Shaping a minibinder against a Pseudoalteromonas N-acetyltransferase

The surface covered by the binder, on an N-acetyltransferase from Pseudoalteromonas, comprises a short strand, the loop and helical turn after it, and parts of two other helices. It mixes exposed nonpolar side chains with charged ones, many of them basic.

Target sequence: MNRCPSRGLSLRPIGHKDAPAMFAILSQPLVFRFNDYLPPKTKTEVRSMIQADIELLLKGQGVRFAIIHQHQVIGSCGLYNIAQGCAELGFELHPQHWGKGYMQAAIALLLAEYGRYIDKPLTRIQARVMVENHRSINTLTRAGFKPISAQLYSLALPACALDVAEQLNQAS

Starting binder, a helical protein of 63 residues: MSEELLEEMLTLAKYLLDYDAEEAKKYIEEFLKKREEQGKSNEEDSDDSIIKDFLRFMAEKMQ

Predicted complex (target, then binder):
């Protein structure tokens, strides 16, 4: 069900054909600077990441969505490391698309759509962000996540995707 | 059954396994035939359930 305002976005599971777009996104300095690791990924590393994502999807143990706007991949978001009803949320967006509410809208779509890809029911989603990553913290807070430690944010499920999208409409 | 569901399965086969449209259509037809042989109902099962079954079918094809 897609009654949430999407801002013209859609999600689909990421695939091998998305590797060039993901490489371009993950190579942006403003994107990888807040991931607190490594130089930017190589093209080979991006392809390996996507293959691992596909393997988890096919097992019902995770999903990475490509975020689509106007027929272009502008970022990704996904659920990983699923244990005891909790999944980790990861997300990134090309910097040219920041400040437009797109990631909050993408999270709302993810909340509405993940269930067909994940075998076990989830009771919460958590995200780990650096304390300096104010953009991501603001996105999480507006999506209804609550801090549970300095770098860890949590959202109880089920969450109403409509409420998340409503907060988006107020974020301009 | 619905055009939207078939298009979703086609998209998944093309993007997950890098199949062209003809290969993807072949595997979708095989999947639907296997469901029929197993007595499953595309009309009674939810789209989410059918997509989960399709993903498991495709995982078996990768082995």
């Amino acid at each position: 069900m897609n009654r949430c305002p999407s801002r013209g976005l859609s999600l689909r599971p990421i695939g091998h054909k998305d590797a060039p777009a993901m490489f371009a996104i993950l190579s942006q300095p403003l994107v990888f600077r807040f991931n607190d690791y490594l130089p930017p990924k190589t093209k080979t590393e991006v392809r390996s990441m996507i293959q691992a994502d596909i393997e988890l999807l096919l097992k019902g143990q995770g999903v990475r969505f490509a975020i689509i706007h106007q027929h272009q991949v502008i970022g990704s978001c996904g659920l990983y490391n699923i244990a005891q009803g909790c999944a980790e949320l990861g997300f990134e967006l090309h910097p040219q698309h920041w400040g437009k509410g797109y990631m909050q809208a993408a999270i709302a779509l993810l909340l509405a759509e993940y269930g067909r890809y994940i075998d076990k029911p989830l009771t919460r989603i958590q995200a780990r962000v650096m304390v300096e990553n104010h953009r991501s913290i603001n996105t999480l807070t507006r999506a209804g996540f609550k801090p549970i430690s300095a770098q860890l944010y949590s959202l109880a499920l089920p969450a109403c995707a409509l409420d998340v999208a409503e907060q988006l409409n107020q974020a301009s | 059954m619905s055009e939207e569901l078939l298009e979703e399965m086609l998209t998944l086969a093309k993007y997950l396994l890098d199949y062209d449209a003809e290969e993807a259509k072949k595997y979708i037809e095989e999947f639907l035939k296997k469901r029929e042989e197993q007595g499953k109902s595309n009309e009674e099962d939810s789209d989410d359930s059918i997509i989960k079954d399709f993903l498991r079918f495709m995982a078996e094809k990768m082995q």

All structures and changes in binding here come from computation, and none has been measured. Each mutant is built on, and compared with, the best design so far, called the parent.

Problem. Binder K14, in helix 1, grazes target K17, while binder A59, in helix 3, rests on target L58. Comment on whether K14->Q with A59->L favours or disfavours predicted binding.

Solution. The pair disfavours it and is discarded. The mutant has no reliable modelled pose, so its contacts cannot be read, and neither mutation can be blamed individually.

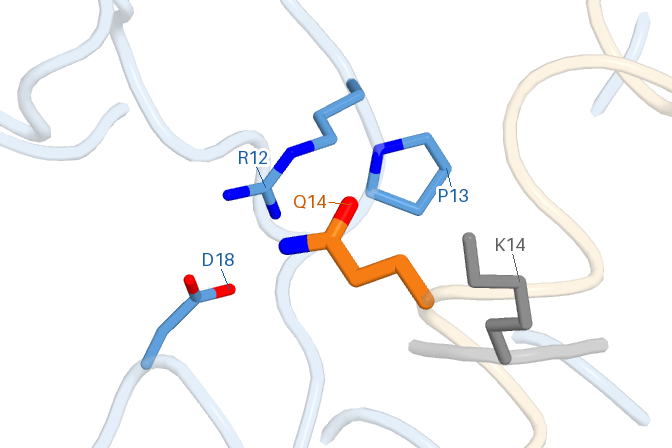
K14->Q overlaid on the parent's pose near target R12, P13 and D18, with the old side chain gray, the new one orange and target residues blue. Dashes in these pictures mark polar contacts in a single prediction; the description keeps to bonds found in a majority of the models.

Problem. In helix 3, binder L55 lies against target Y117 and binder M62 against target L58. Would dropping the L55->E, M62->Q mutant from the panel mean missing a better predicted binder?

Solution. No, drop it; predicted binding declines. Again no dependable pose emerges. Both mutations put polar groups where nonpolar contacts were, a plausible cause.

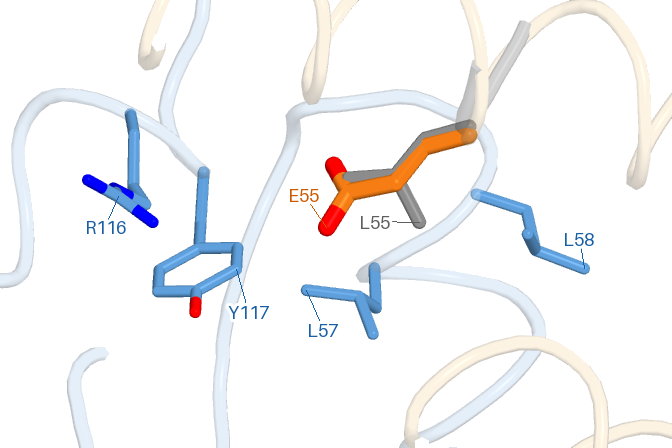
L55->E overlaid on the parent's pose, with target L57, L58, R116 and Y117.

Problem. Now only binder L55, the neighbour of target Y117, changes. Is the L55->G mutant a stronger or weaker predicted binder than the parent?

Solution. Weaker, with no trustworthy pose, so L55 stays. Glycine removes the side chain and tends to loosen a helix. Neither it nor glutamate offers leucine's nonpolar bulk, which this position probably needs.

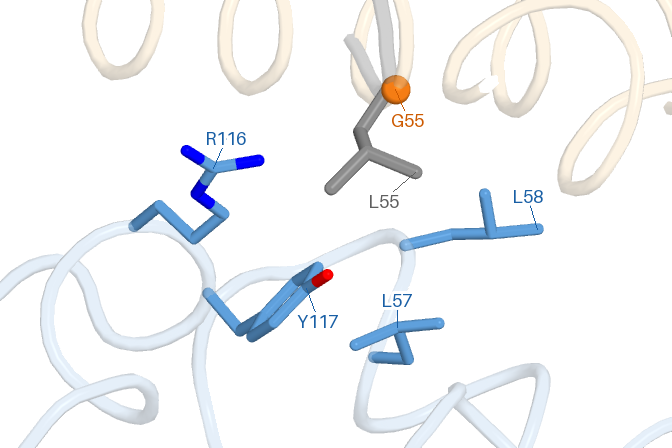
L55->G overlaid on the parent's pose, with target L57, L58, R116 and Y117.

Problem. Binder K14 only brushes target K17, and binder K61, in helix 3, has no lasting target contact. If we introduce K14->E and K61->E, does predicted binding go down?

Solution. No, it goes up, and this mutant becomes the parent. E14 still only brushes K17, and E61 stays clear. Elsewhere, binder Y15 gains contact with target D18, binder Y19 forms a backbone hydrogen bond to target K17, and binder M58 meets target L58. A more negative binder may suit this basic surface, though the two mutations cannot be judged separately.

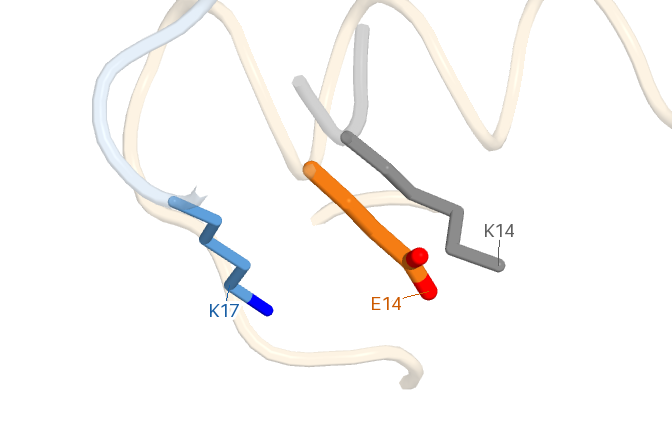
K14->E beside target K17.

Problem. Binder D20, in the loop after helix 1, makes glancing contact with target K17. Does D20->T cost anything in predicted binding?

Solution. No, it gains, and T20 is carried forward. Threonine makes no steady contact with the target, so the interface offers no explanation; an effect on the loop's shape is possible.

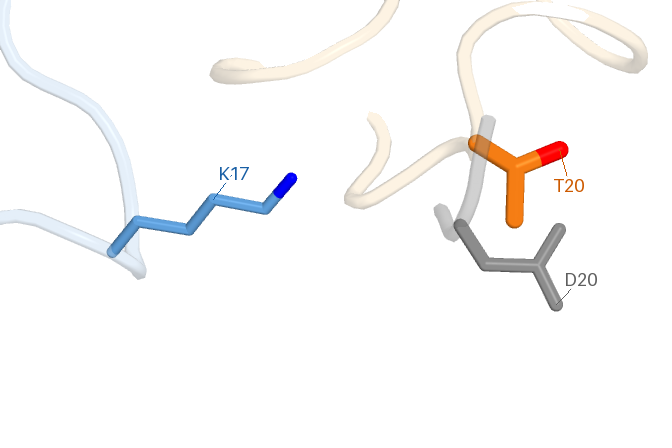
D20->T near target K17.

Problem. Binder D48, in helix 3, lies against target R116 and forms a salt bridge with it. Comment on whether D48->Y favours or disfavours predicted binding.

Solution. It disfavours binding in the model and is set aside. Tyrosine still touches R116 and hydrogen-bonds to the backbone of target G115, but the salt bridge is gone. Binder K52 gains bonds to target D119 and the R116 backbone, and binder M62 reaches target I54, yet these do not compensate. A small polar residue may fit beside the arginine better than a bulky ring.

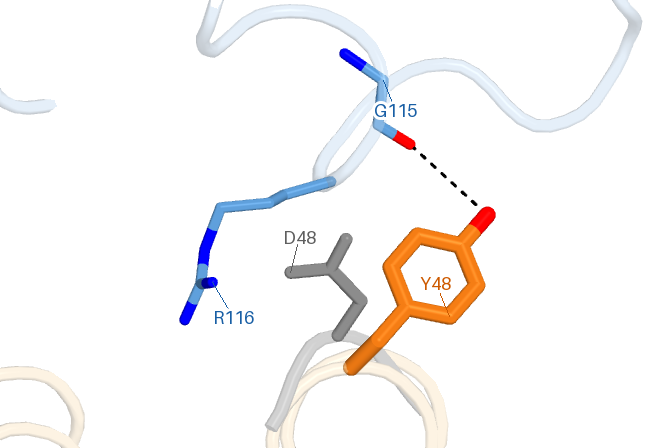
D48->Y with target G115 and R116.

Problem. Binder A59 offers just a methyl group to target L58. Would leaving out the single mutant A59->L mean missing a better predicted binder?

Solution. Yes, keep it; it is predicted to bind better and becomes the parent. Leucine touches both L58 and K59 of the target, probably covering more nonpolar surface. The earlier setback with K14->Q may therefore reflect that mutation, the combination or the different parent.

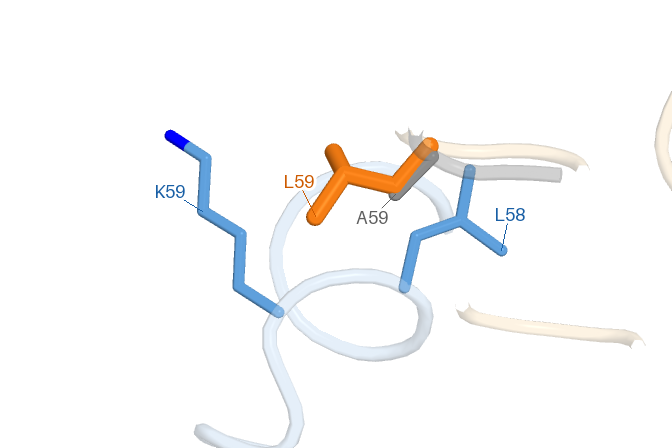
A59->L with target L58 and K59.

Problem. Binder Y27, in helix 2, has no persistent contact with the target. Is Y27->F expected to bind more strongly or more weakly than the parent?

Solution. More weakly, so Y27 stays. Phenylalanine also sits away from the target, but binder D18 loses contact with target H16, while binder Y15 gains target G15. The missing hydroxyl may matter within the binder's own fold; the contacts do not settle this.

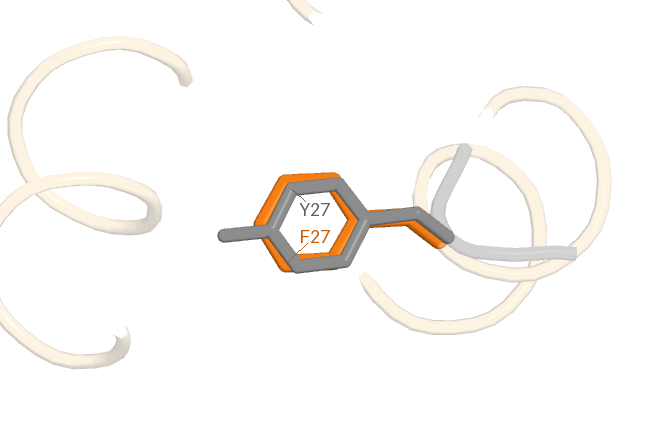
Y27->F, with no target residue close enough to be drawn.

Problem. Binder E8, in helix 1, forms a salt bridge with target R116. If we introduce E8->D, does predicted binding go down?

Solution. No, it holds about steady, and the parent is retained. The shorter acid keeps the salt bridge, suggesting that charge matters more than reach here. Binder K52 gains a hydrogen bond to the backbone of target G115, while binder Y15 and D18 lose contact with target D18 and H16, respectively.

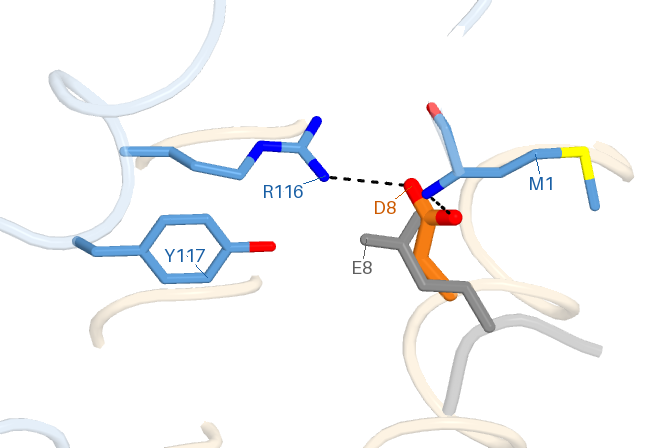
E8->D with target M1, R116 and Y117.

Problem. Binder E8 pairs with target R116, and binder M62 rests on target L58. Does E8->A with M62->W cost anything in predicted binding?

Solution. Yes, predicted binding falls, and neither is kept. Tryptophan spreads across target Q51, I54, E55 and L58, but alanine hardly reaches R116, and binder D18 loses target H16. The missing salt bridge may outweigh the wider contact, although the tryptophan could itself be unfavourable.

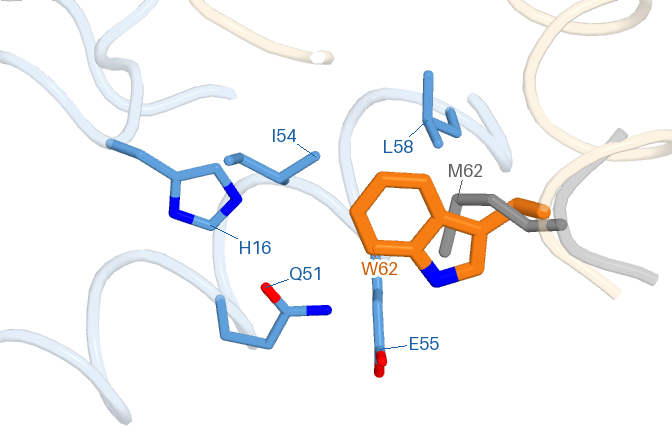
M62->W with target H16, Q51, I54, E55 and L58.

Problem. Binder E8 has its salt bridge to target R116, and binder Y19, in the loop, skims target K17. Comment on whether E8->W with Y19->E favours or disfavours predicted binding.

Solution. The pair disfavours it and is discarded. W8 lies on target P13 and Y117, giving up the salt bridge. Target K17 makes a backbone hydrogen bond with E19 and gains bonds to binder E14 and Y15. Both mutants lacking an acid at position 8 fare worse, which suggests the charge is useful, but each carries a second mutation.

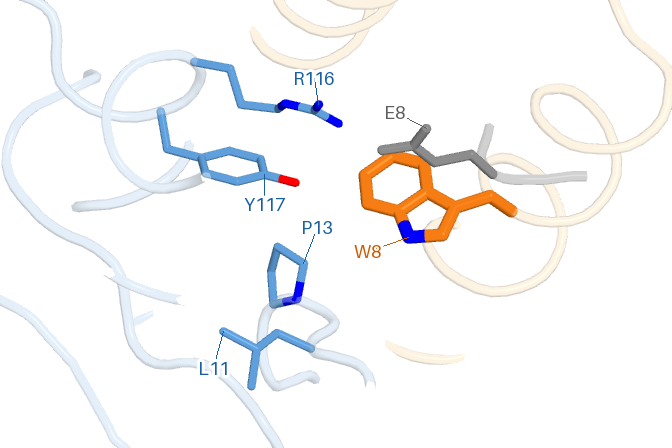
E8->W with target L11, P13, R116 and Y117.

Problem. Binder I51, in helix 3, presses against target R116. Would dropping I51->Q mean missing a better predicted binder?

Solution. No, drop it; predicted binding declines sharply. Glutamine hydrogen-bonds to R116, but binder D48 loses its salt bridge and packing with that arginine, and binder K52 no longer lies against it. A nonpolar residue at 51 probably supports the arginine's hydrocarbon stem and holds it in place for its other partners.

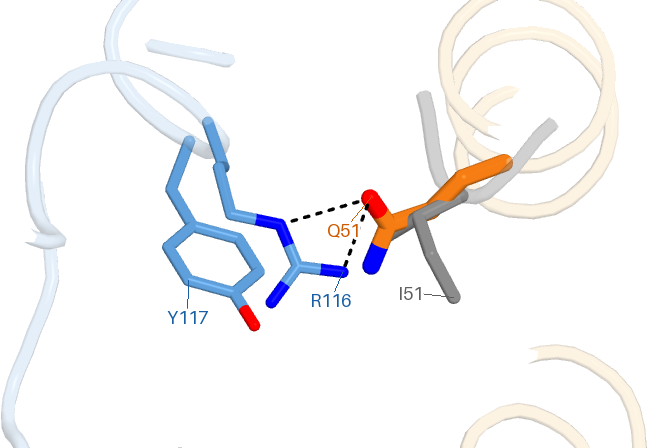
I51->Q with target R116 and Y117.

Problem. Binder D18, in the loop, touches target H16 and forms salt bridges with target K17 and R47. Is D18->E a stronger or weaker predicted binder than the parent?

Solution. Stronger, and it becomes the parent. Glutamate keeps H16 and the R47 salt bridge while giving up the one to K17. Its extra methylene may allow a better approach to R47, so the geometry of a salt bridge could matter more than having another.

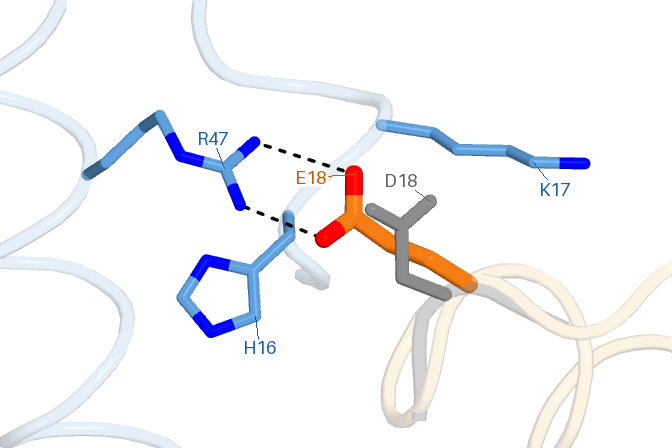
D18->E with target H16, K17 and R47.

Problem. Binder L16, in helix 1, contacts target I54 and L57; binder E29, in helix 2, has no steady partner on the target; binder D48 pairs with target R116; and binder M58 touches target L58. If we introduce L16->I, E29->A, D48->N and M58->T, does predicted binding go down?

Solution. No, it goes up, and all four are carried forward. I16 keeps only I54, A29 stays clear, N48 hydrogen-bonds to R116, and T58 still touches L58. Binder L55 loses target Y117. These contacts do not explain the gain, and no single mutation can claim it. Position 48 evidently can do without a charge in this setting.

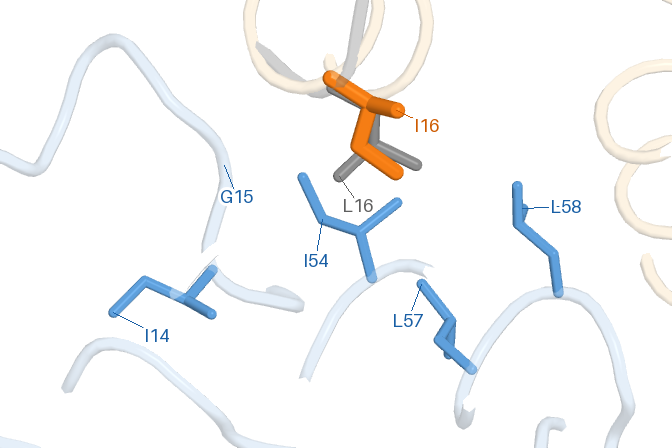
L16->I with target I14, G15, I54, L57 and L58.

Problem. Binder E44, in the loop before helix 3, makes no lasting target contact. Does E44->K cost anything in predicted binding?

Solution. No cost; predicted binding is about level, and the parent stands. Lysine also stays off the target, although binder R56 loses its salt bridge to target D119. Not every charge on the binder appears to matter.

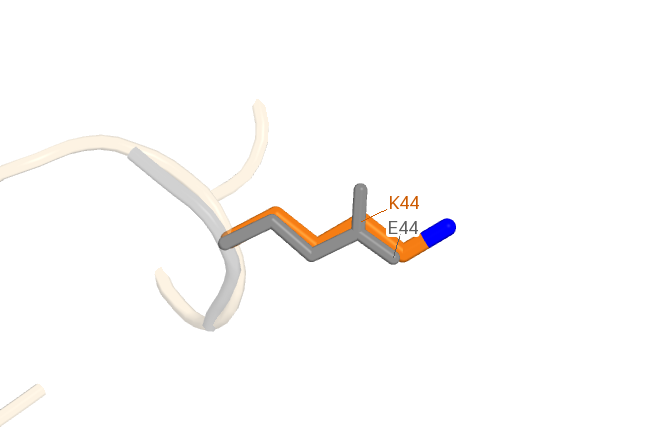
E44->K, with no target residue within drawing range.

Problem. Binder I51 lies on target R116, and binder L59 on target L58 and K59. Comment on whether I51->L with L59->W favours or disfavours predicted binding.

Solution. The pair favours it and is kept. L51 stays nonpolar and reaches target Y117 as well as R116, while W59 covers target E55, L58 and K59. Both broaden the packing, and either or both may supply the gain.

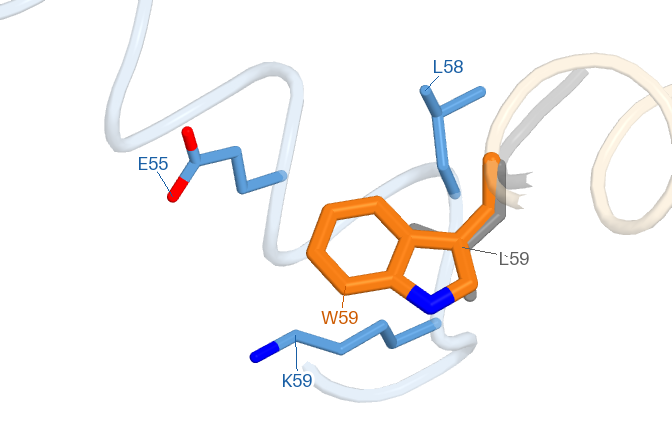
L59->W with target E55, L58 and K59.

This last mutant is the best overall and is predicted to bind far better than the start, with a confidently modelled interface. It carries K14->E, L16->I, D18->E, D20->T, E29->A, D48->N, I51->L, M58->T, A59->W and K61->E.

Final binder: MSEELLEEMLTLAEYILEYTAEEAKKYIAEFLKKREEQGKSNEEDSDNSILKDFLRFTWEEMQ

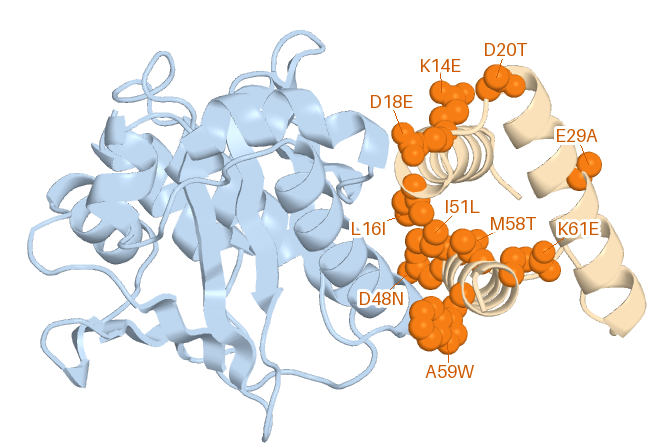
The final complex, with the target pale blue, the binder pale orange and side chains that differ from the start as orange spheres.

Around target R116 and Y117, the predictions favour an acid at binder position 8, a small polar residue at 48 and an aliphatic one at 51. Along the target helix bearing I54, L57 and L58, they favour nonpolar cover from binder I16, L55 and M62, with a large side chain, leucine or tryptophan, at 59. Binder R56 bonds to target D119 and the backbone of target L58, though that salt bridge seems dispensable.

At the target's strand and loop, binder L12 and Y15 provide packing and Y15 adds backbone hydrogen bonds, although neither was varied. Glutamate is preferred to aspartate at binder position 18, facing target R47.

The predictions argue against glutamine at binder position 51, glycine or probably an acid at 55, tyrosine at 48, phenylalanine at 27 and, less certainly, losing the acid at 8. Extra contacts alone are a poor guide, since several mutants gain them and are still predicted to bind worse.